# Minibinder mutations at the interface with aminoglycoside N(6')-acetyltransferase type 1

The target is bacterial aminoglycoside N(6')-acetyltransferase type 1.

Target sequence: MTTAPHPPAFEIRVARVGDAPEISRLLAELRHPTSAESIASRWAAWSAEGNSALAAACPDGTLLGVATLHRTIVLHRPRPVGRITVLVVDERYRGRGIGRALVAAAESALAAAGCGLLEITSNLRLVEAHAFYEHLGYARSSFRFVKELA

Starting binder sequence: MRIRIEADSDEFFAALHALVRDADEVSLDDFVARARYAREGGREYLDLDLRARARIDGRDVRIYARRRFRLR

All structures and effects described here come from a computational model and have not been checked by experiment.

## The binder's sheet against the target's helix and strand

The first design carries F69->L in binder strand 4 and is predicted to improve binding. F69 rests against R100 and A104 of a target helix, and leucine keeps both while also reaching A101. Nearby, binder R67 gains hydrogen bonds to target S108 and the A104 backbone. Binder V26 gains a backbone hydrogen bond to target R71, although binder F13 and L71 lose contact with target S108 and R96, respectively. The smaller side chain may let the sheet settle more closely on the helix. F69->L is carried forward.

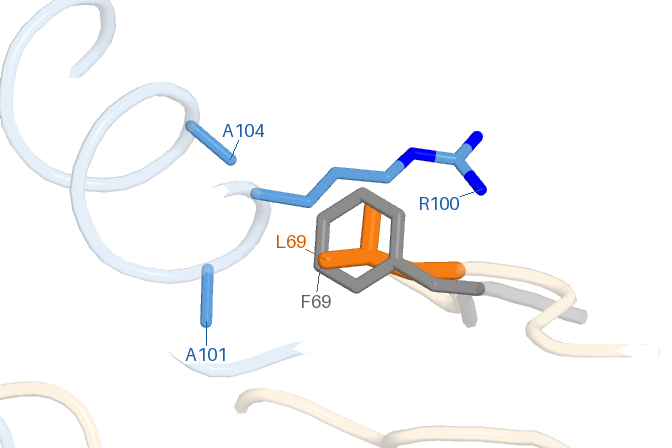
Binder mutation F69->L is shown with the old side chain in gray, the new one in orange, and target R100, A101 and A104 in blue. Dashes in these pictures mark polar contacts in a single prediction; the text goes by what most predictions agree on, which may be fewer bonds.

With F13->Y/A33->V/A35->V, the modelled interaction is weaker than in the best design so far. In binder helix 1, the new Y13 hydroxyl hydrogen-bonds to target E107. In strand 2, both valines keep the backbone pairing with target I12 and F10, and V35 adds side-chain contact with I12 and A101. Against these gains, binder V26 loses target R71 and G114, and binder L28 loses A113. The loss cannot be assigned to one mutation, and the set is dropped.

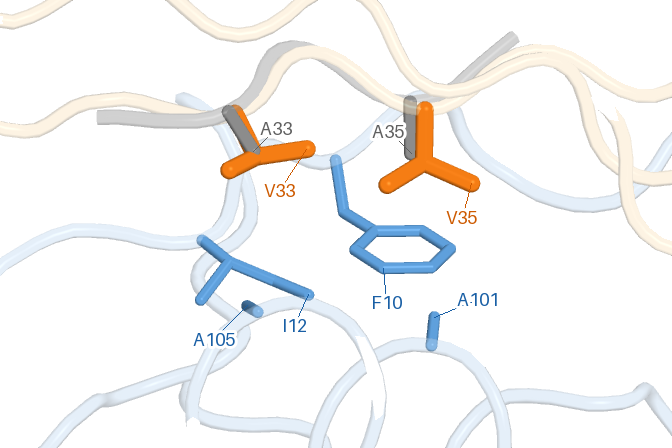
Binder mutations A35->V and A33->V appear with target F10, I12, A101 and A105.

A23->I/L48->Q/R67->I underperforms by a wide margin in silico, and the model cannot place this binder reliably. Before mutation, binder loop residue A23 only grazes target R79, L48 in strand 3 lies on target A101, and R67 hydrogen-bonds to the target helix. Putting a polar amide at a nonpolar contact and removing those hydrogen bonds are both plausible causes, but neither is tested separately.

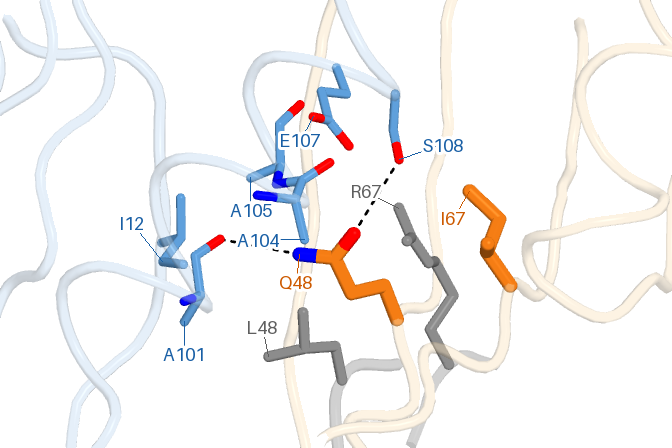
Binder mutations L48->Q and R67->I are drawn near target A101, A104, E107 and S108.

A35->V on its own gives stronger predicted binding. Like alanine, valine pairs with the backbone of target F10 and touches its ring, but it also reaches target I12. A β-branched residue suits a strand, and its extra bulk probably fills hydrophobic space, even though binder L46 loses target F10 and binder L48 and L69 lose A101. The earlier setback with V35 therefore likely involves F13->Y, A33->V or the combination. A35->V joins the best design so far.

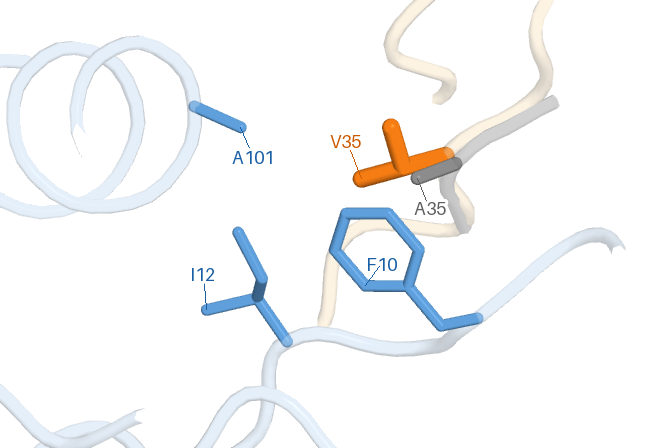
Binder mutation A35->V is shown beside target F10, I12 and A101.

## Strand 2 and neighboring positions

F31->W is predicted to impair binding severely. Binder F31, in strand 2, sits among target L54, A105, S108 and A109, a largely nonpolar site formed by the helix and an adjacent strand. With tryptophan, no dependable binding mode emerges. The indole may be too large for a space that accommodates a phenyl ring.

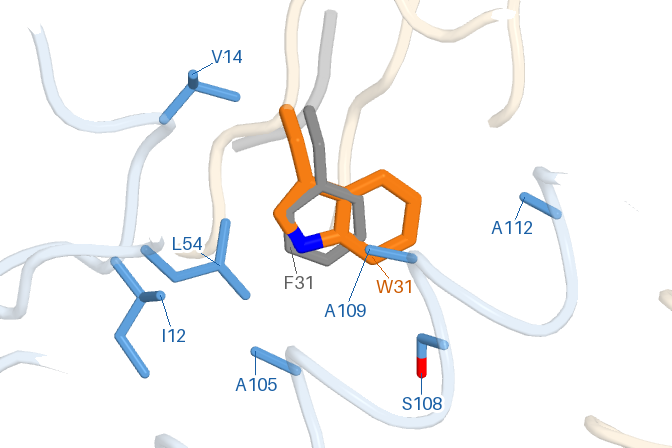
Binder mutation F31->W is displayed with target residues including L54, A105, S108 and A109.

Predicted binding is also much weaker for F31->R/L69->Q/R72->P, which shifts the binder on the target. R31 leaves the phenylalanine site and forms a salt bridge with target E11. Binder Q69 only brushes target R100, A104 and L136, and P72, replacing an arginine with no stable contact, skims R100. Binder V26 and L28 also lose their earlier contacts with target R71, G114 and A113. Making two hydrophobic contact residues polar is a likely cause, though the individual contributions are unresolved.

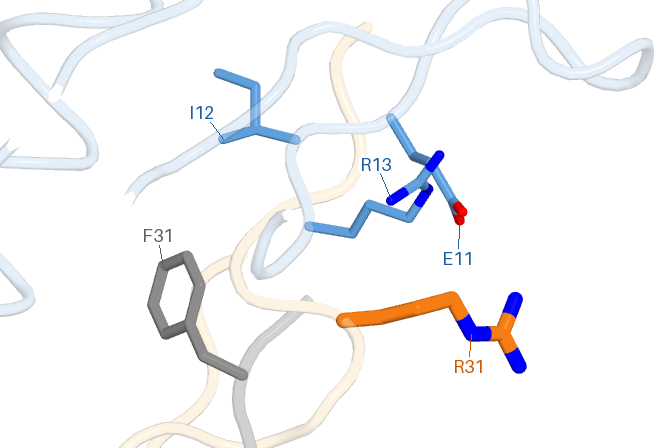
Binder mutation F31->R is shown near target E11, I12 and R13, with the old binder superimposed on the new pose.

The modelled interaction gets weaker with S27->E. In binder strand 2, S27 has no persistent partner on the target, and glutamate makes only a glancing contact with target R71. The opposite charges do not produce a salt bridge, and the contacts leave the decline unexplained.

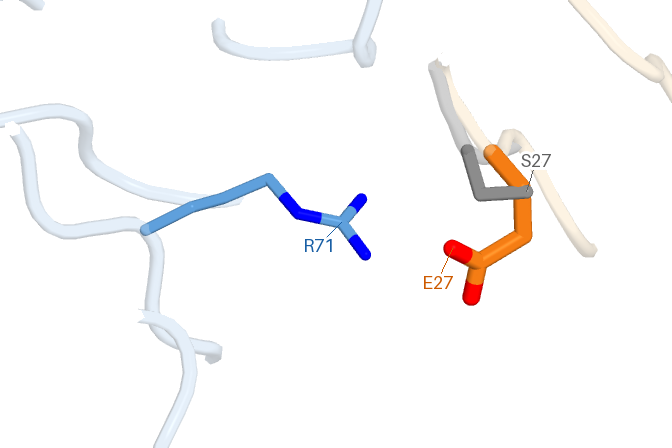
Binder mutation S27->E is drawn with target R71.

A7->G/L16->M/R39->E outperforms the best design so far in silico. In binder helix 1, L16 contacts target A111, whereas methionine spans both A111 and A112. Binder L28 gains A112 as well. Loop position 7 has no lasting target contact before or after, and E39, in strand 2, comes just within reach of target H6, which R39 does not steadily touch. Flexible methionine may fit the shallow alanine surface better, but the gain belongs to the set. All three mutations are retained.

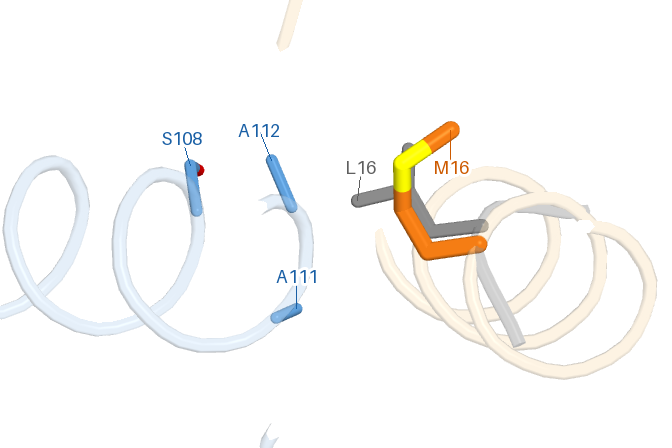
Binder mutation L16->M appears beside target S108, A111 and A112.

F31->I weakens predicted binding. Isoleucine keeps target S108 and A109 but no longer reaches L54 or A105, and binder L28 loses target A112. Together with the tryptophan result, this suggests that hydrophobicity is not enough here: the site appears to select the size and flat shape of phenylalanine.

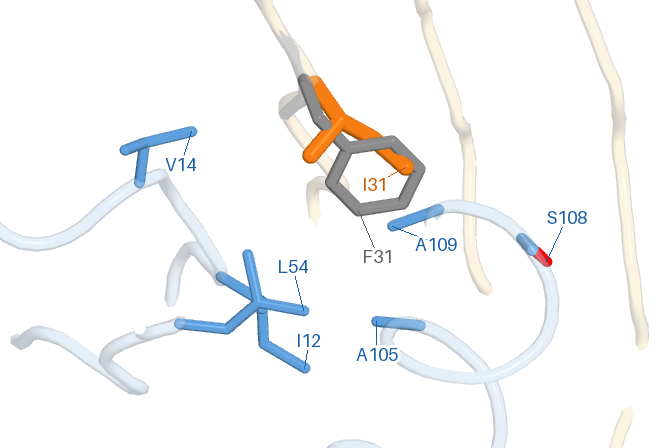
Binder mutation F31->I is shown among target L54, A105, S108 and A109.

## The target's N-terminal segment

E39->D leaves predicted binding essentially unchanged. The shorter acid turns a marginal contact with target H6 into a closer one with a hydrogen bond. Such a bond, on a probably exposed and mobile loop, may offer little over hydrogen bonding to water. The binder keeps E39.

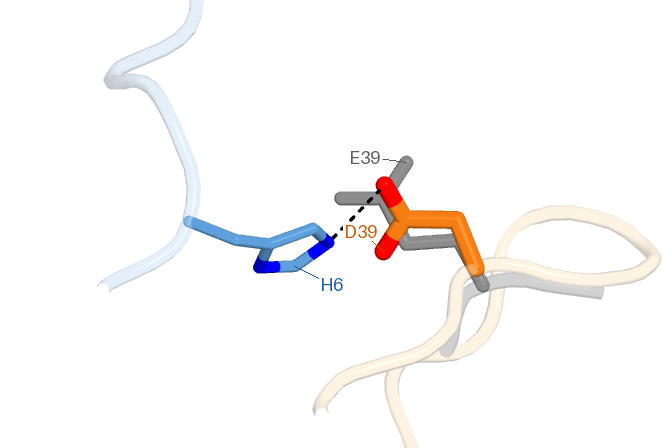
Binder mutation E39->D is drawn next to target H6.

The design with E44->I performs about as well in silico as the best design so far. In binder strand 3, E44 lightly touches target H6, while isoleucine lightly touches T3 instead. Neither side chain engages the target much, which may explain why exchanging a charge for a hydrocarbon matters so little. The mutation is not adopted.

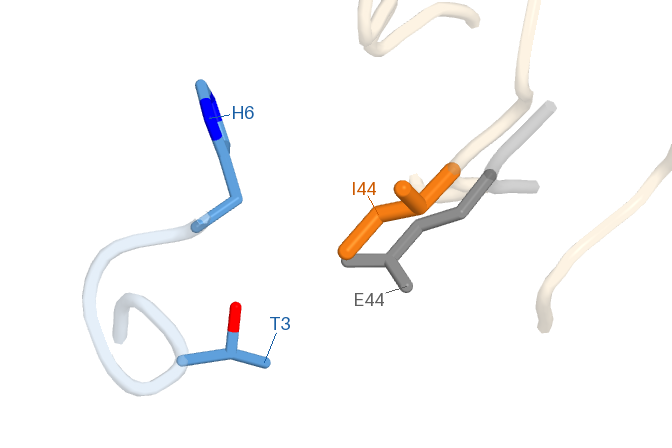
Binder mutation Y37->R aside, this view shows E44->I with target T3 and H6.

For Y37->R, the modelled interaction becomes far weaker, and the binder's placement is uncertain. Y37, in binder strand 2, lies against target H6, P7, F10 and R96 and hydrogen-bonds to the R96 backbone. Arginine lacks the aromatic ring that suits the proline and phenylalanine, and its charge may be unwelcome near target R96.

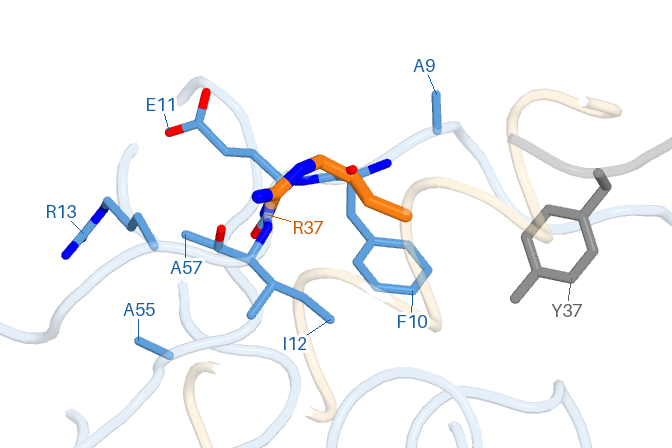
Binder mutation Y37->R is shown with target residues including F10, E11 and I12, with the variant overlaid on the earlier design's pose.

## The two ends of the target helix

V26->L is predicted to impair binding. In binder strand 2, V26 covers target A113 and G114 at the helix's C-terminal end and makes a backbone hydrogen bond to target R71. Leucine keeps only A113, and binder L28 loses target A112 and A113. The longer side chain may push this stretch of strand away, disturbing its neighbor along with its own backbone.

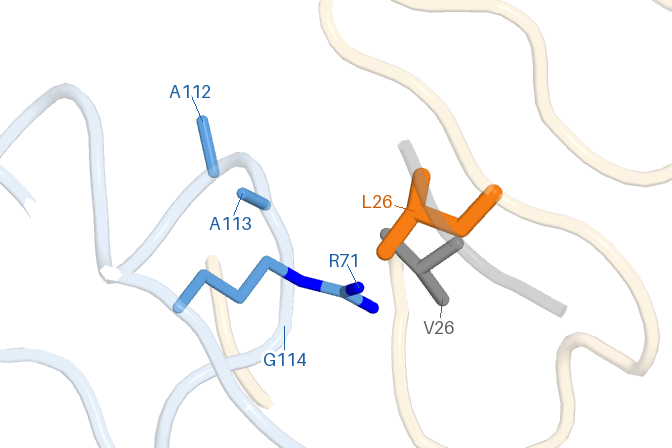
Binder mutation V26->L appears with target R71, A112, A113 and G114.

M16->Y underperforms in silico. Tyrosine preserves the contacts with target A111 and A112 and adds a hydrogen bond to the A112 backbone. However, binder L28 loses target A112, and binder R67 loses its hydrogen bond to target S108. The rigid ring probably fits less well than methionine, at a cost the new bond does not repay.

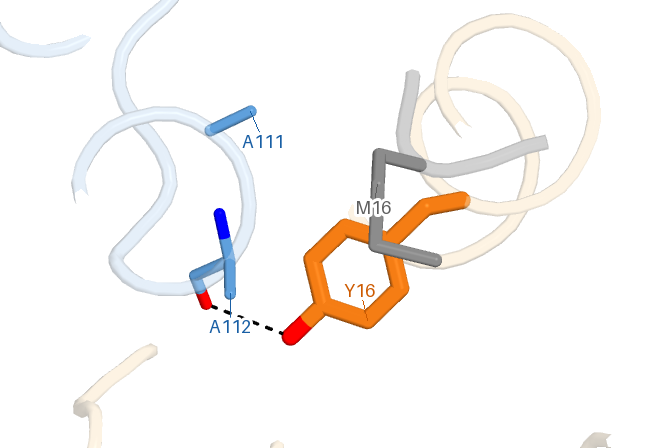
Binder mutation M16->Y is displayed against target A111 and A112.

S9->Q/H17->D/Y37->W has little net effect on predicted binding. In binder helix 1, position 9 stays clear of the target, while D17 replaces a faint contact with target G116 by a salt bridge to R79. W37 keeps target H6 and P7 but gives up F10, R96 and the hydrogen bond. Binder F12 gains target A111 as M16 loses it, and binder L28 loses A112. Gains and losses may cancel, so tryptophan is not shown to be neutral by itself. The set is not carried forward.

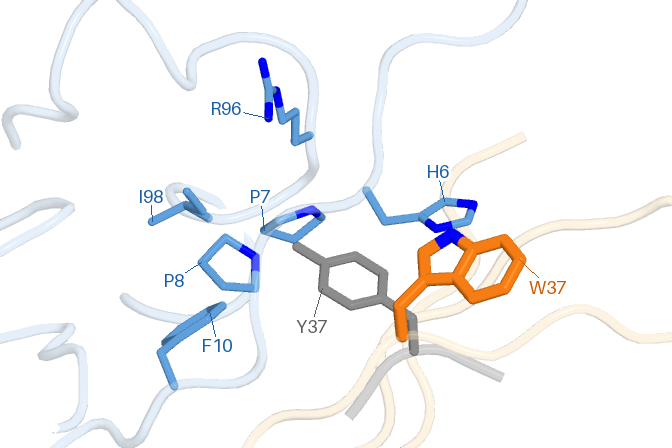
Binder mutation Y37->W is shown with target residues including H6, P7, F10 and R96.

L28->F sharply weakens the modelled interaction. Binder L28, in strand 2, fits against target A109, A112 and A113, and phenylalanine retains A109 and A113 but loses A112. That small change hardly accounts for so large an effect, although a rigid ring may sit poorly on this run of alanines.

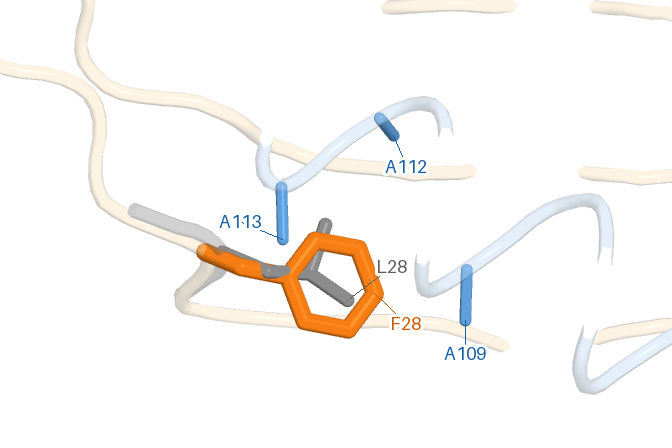
Binder mutation L28->F is drawn against target A109, A112 and A113.

L28->Y/R67->M/L71->N likewise gives much weaker predicted binding. Y28 touches the same target alanines as leucine, so keeping those contacts does not ensure a good result. Binder M67 only skims target S108, forfeiting arginine's hydrogen bonds to S108 and the A104 backbone and its salt bridge with E107. Binder position 71 remains peripheral, near target G97 and R100 and now R96. The ring at 28 and the lost polar network are both plausible causes.

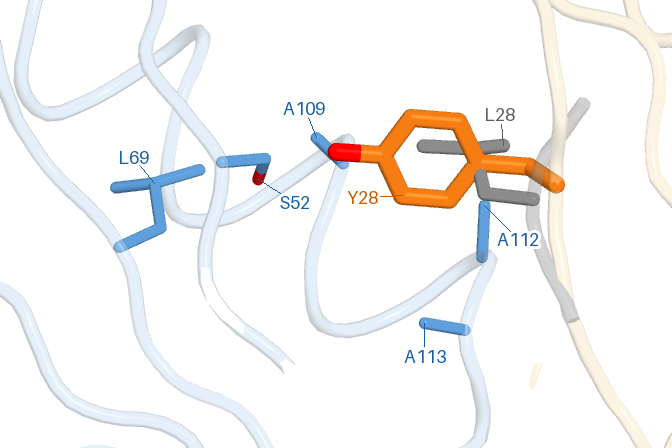
Binder mutation L28->Y appears with target residues including A109, A112 and A113.

With L71->M, predicted binding stays about the same. Binder L71, in strand 4, is only loosely in touch with target G97 and R100 near the start of the helix, and methionine instead lies against target R96. This edge position seems to accept either nonpolar side chain, and leucine stays.

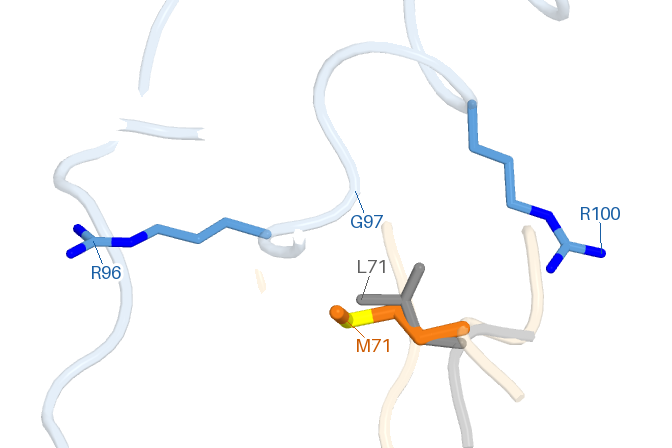
Binder mutation L71->M is shown near target R96, G97 and R100.

## The overall interface

The best design overall carries A7->G/L16->M/A35->V/R39->E/F69->L. Its predicted binding is much stronger than that of the starting design, and its interface is modelled with confidence.

Final binder sequence: MRIRIEGDSDEFFAAMHALVRDADEVSLDDFVARVRYAEEGGREYLDLDLRARARIDGRDVRIYARRRLRLR

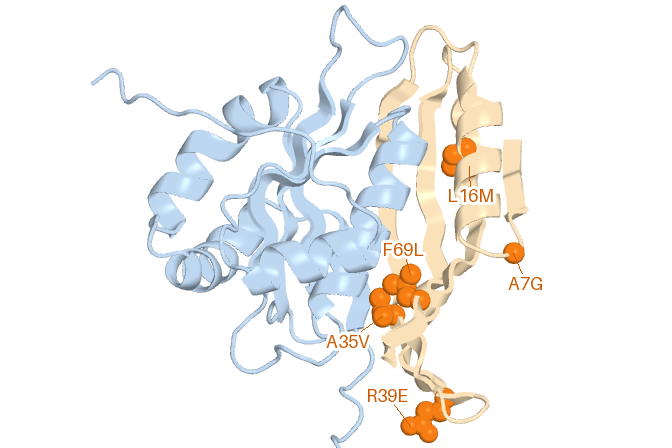
The final complex is shown with the target in pale blue, the binder in pale orange, and side chains that differ from the start as orange spheres.

The predictions favor a binder that pairs a strand with target F10 and I12 and covers the alanine-rich helix from R100 to A113 with closely fitted nonpolar side chains. On the binder, that means phenylalanine at 31 for the site between target L54 and the helix, valine at 35 against F10 and I12, and leucine at 69 over R100 and A104. At the helix's C-terminal end, they favor binder V26 and L28, with methionine preferred to tyrosine at 16. An aromatic residue suits binder position 37, where tyrosine meets target P7, F10 and R96. Binder R67 appears worth keeping for its bonds to target A104, E107 and S108, although it is never mutated alone.

The predictions disfavor rings at binder positions 16 and 28, leucine at 26, glutamate at 27, arginine at 37 and every replacement tried at 31. Binder positions 39, 44 and 71 tolerate the single substitutions tried without gaining from them. An added hydrogen bond or salt bridge is not predicted to compensate for disturbing the nonpolar fit.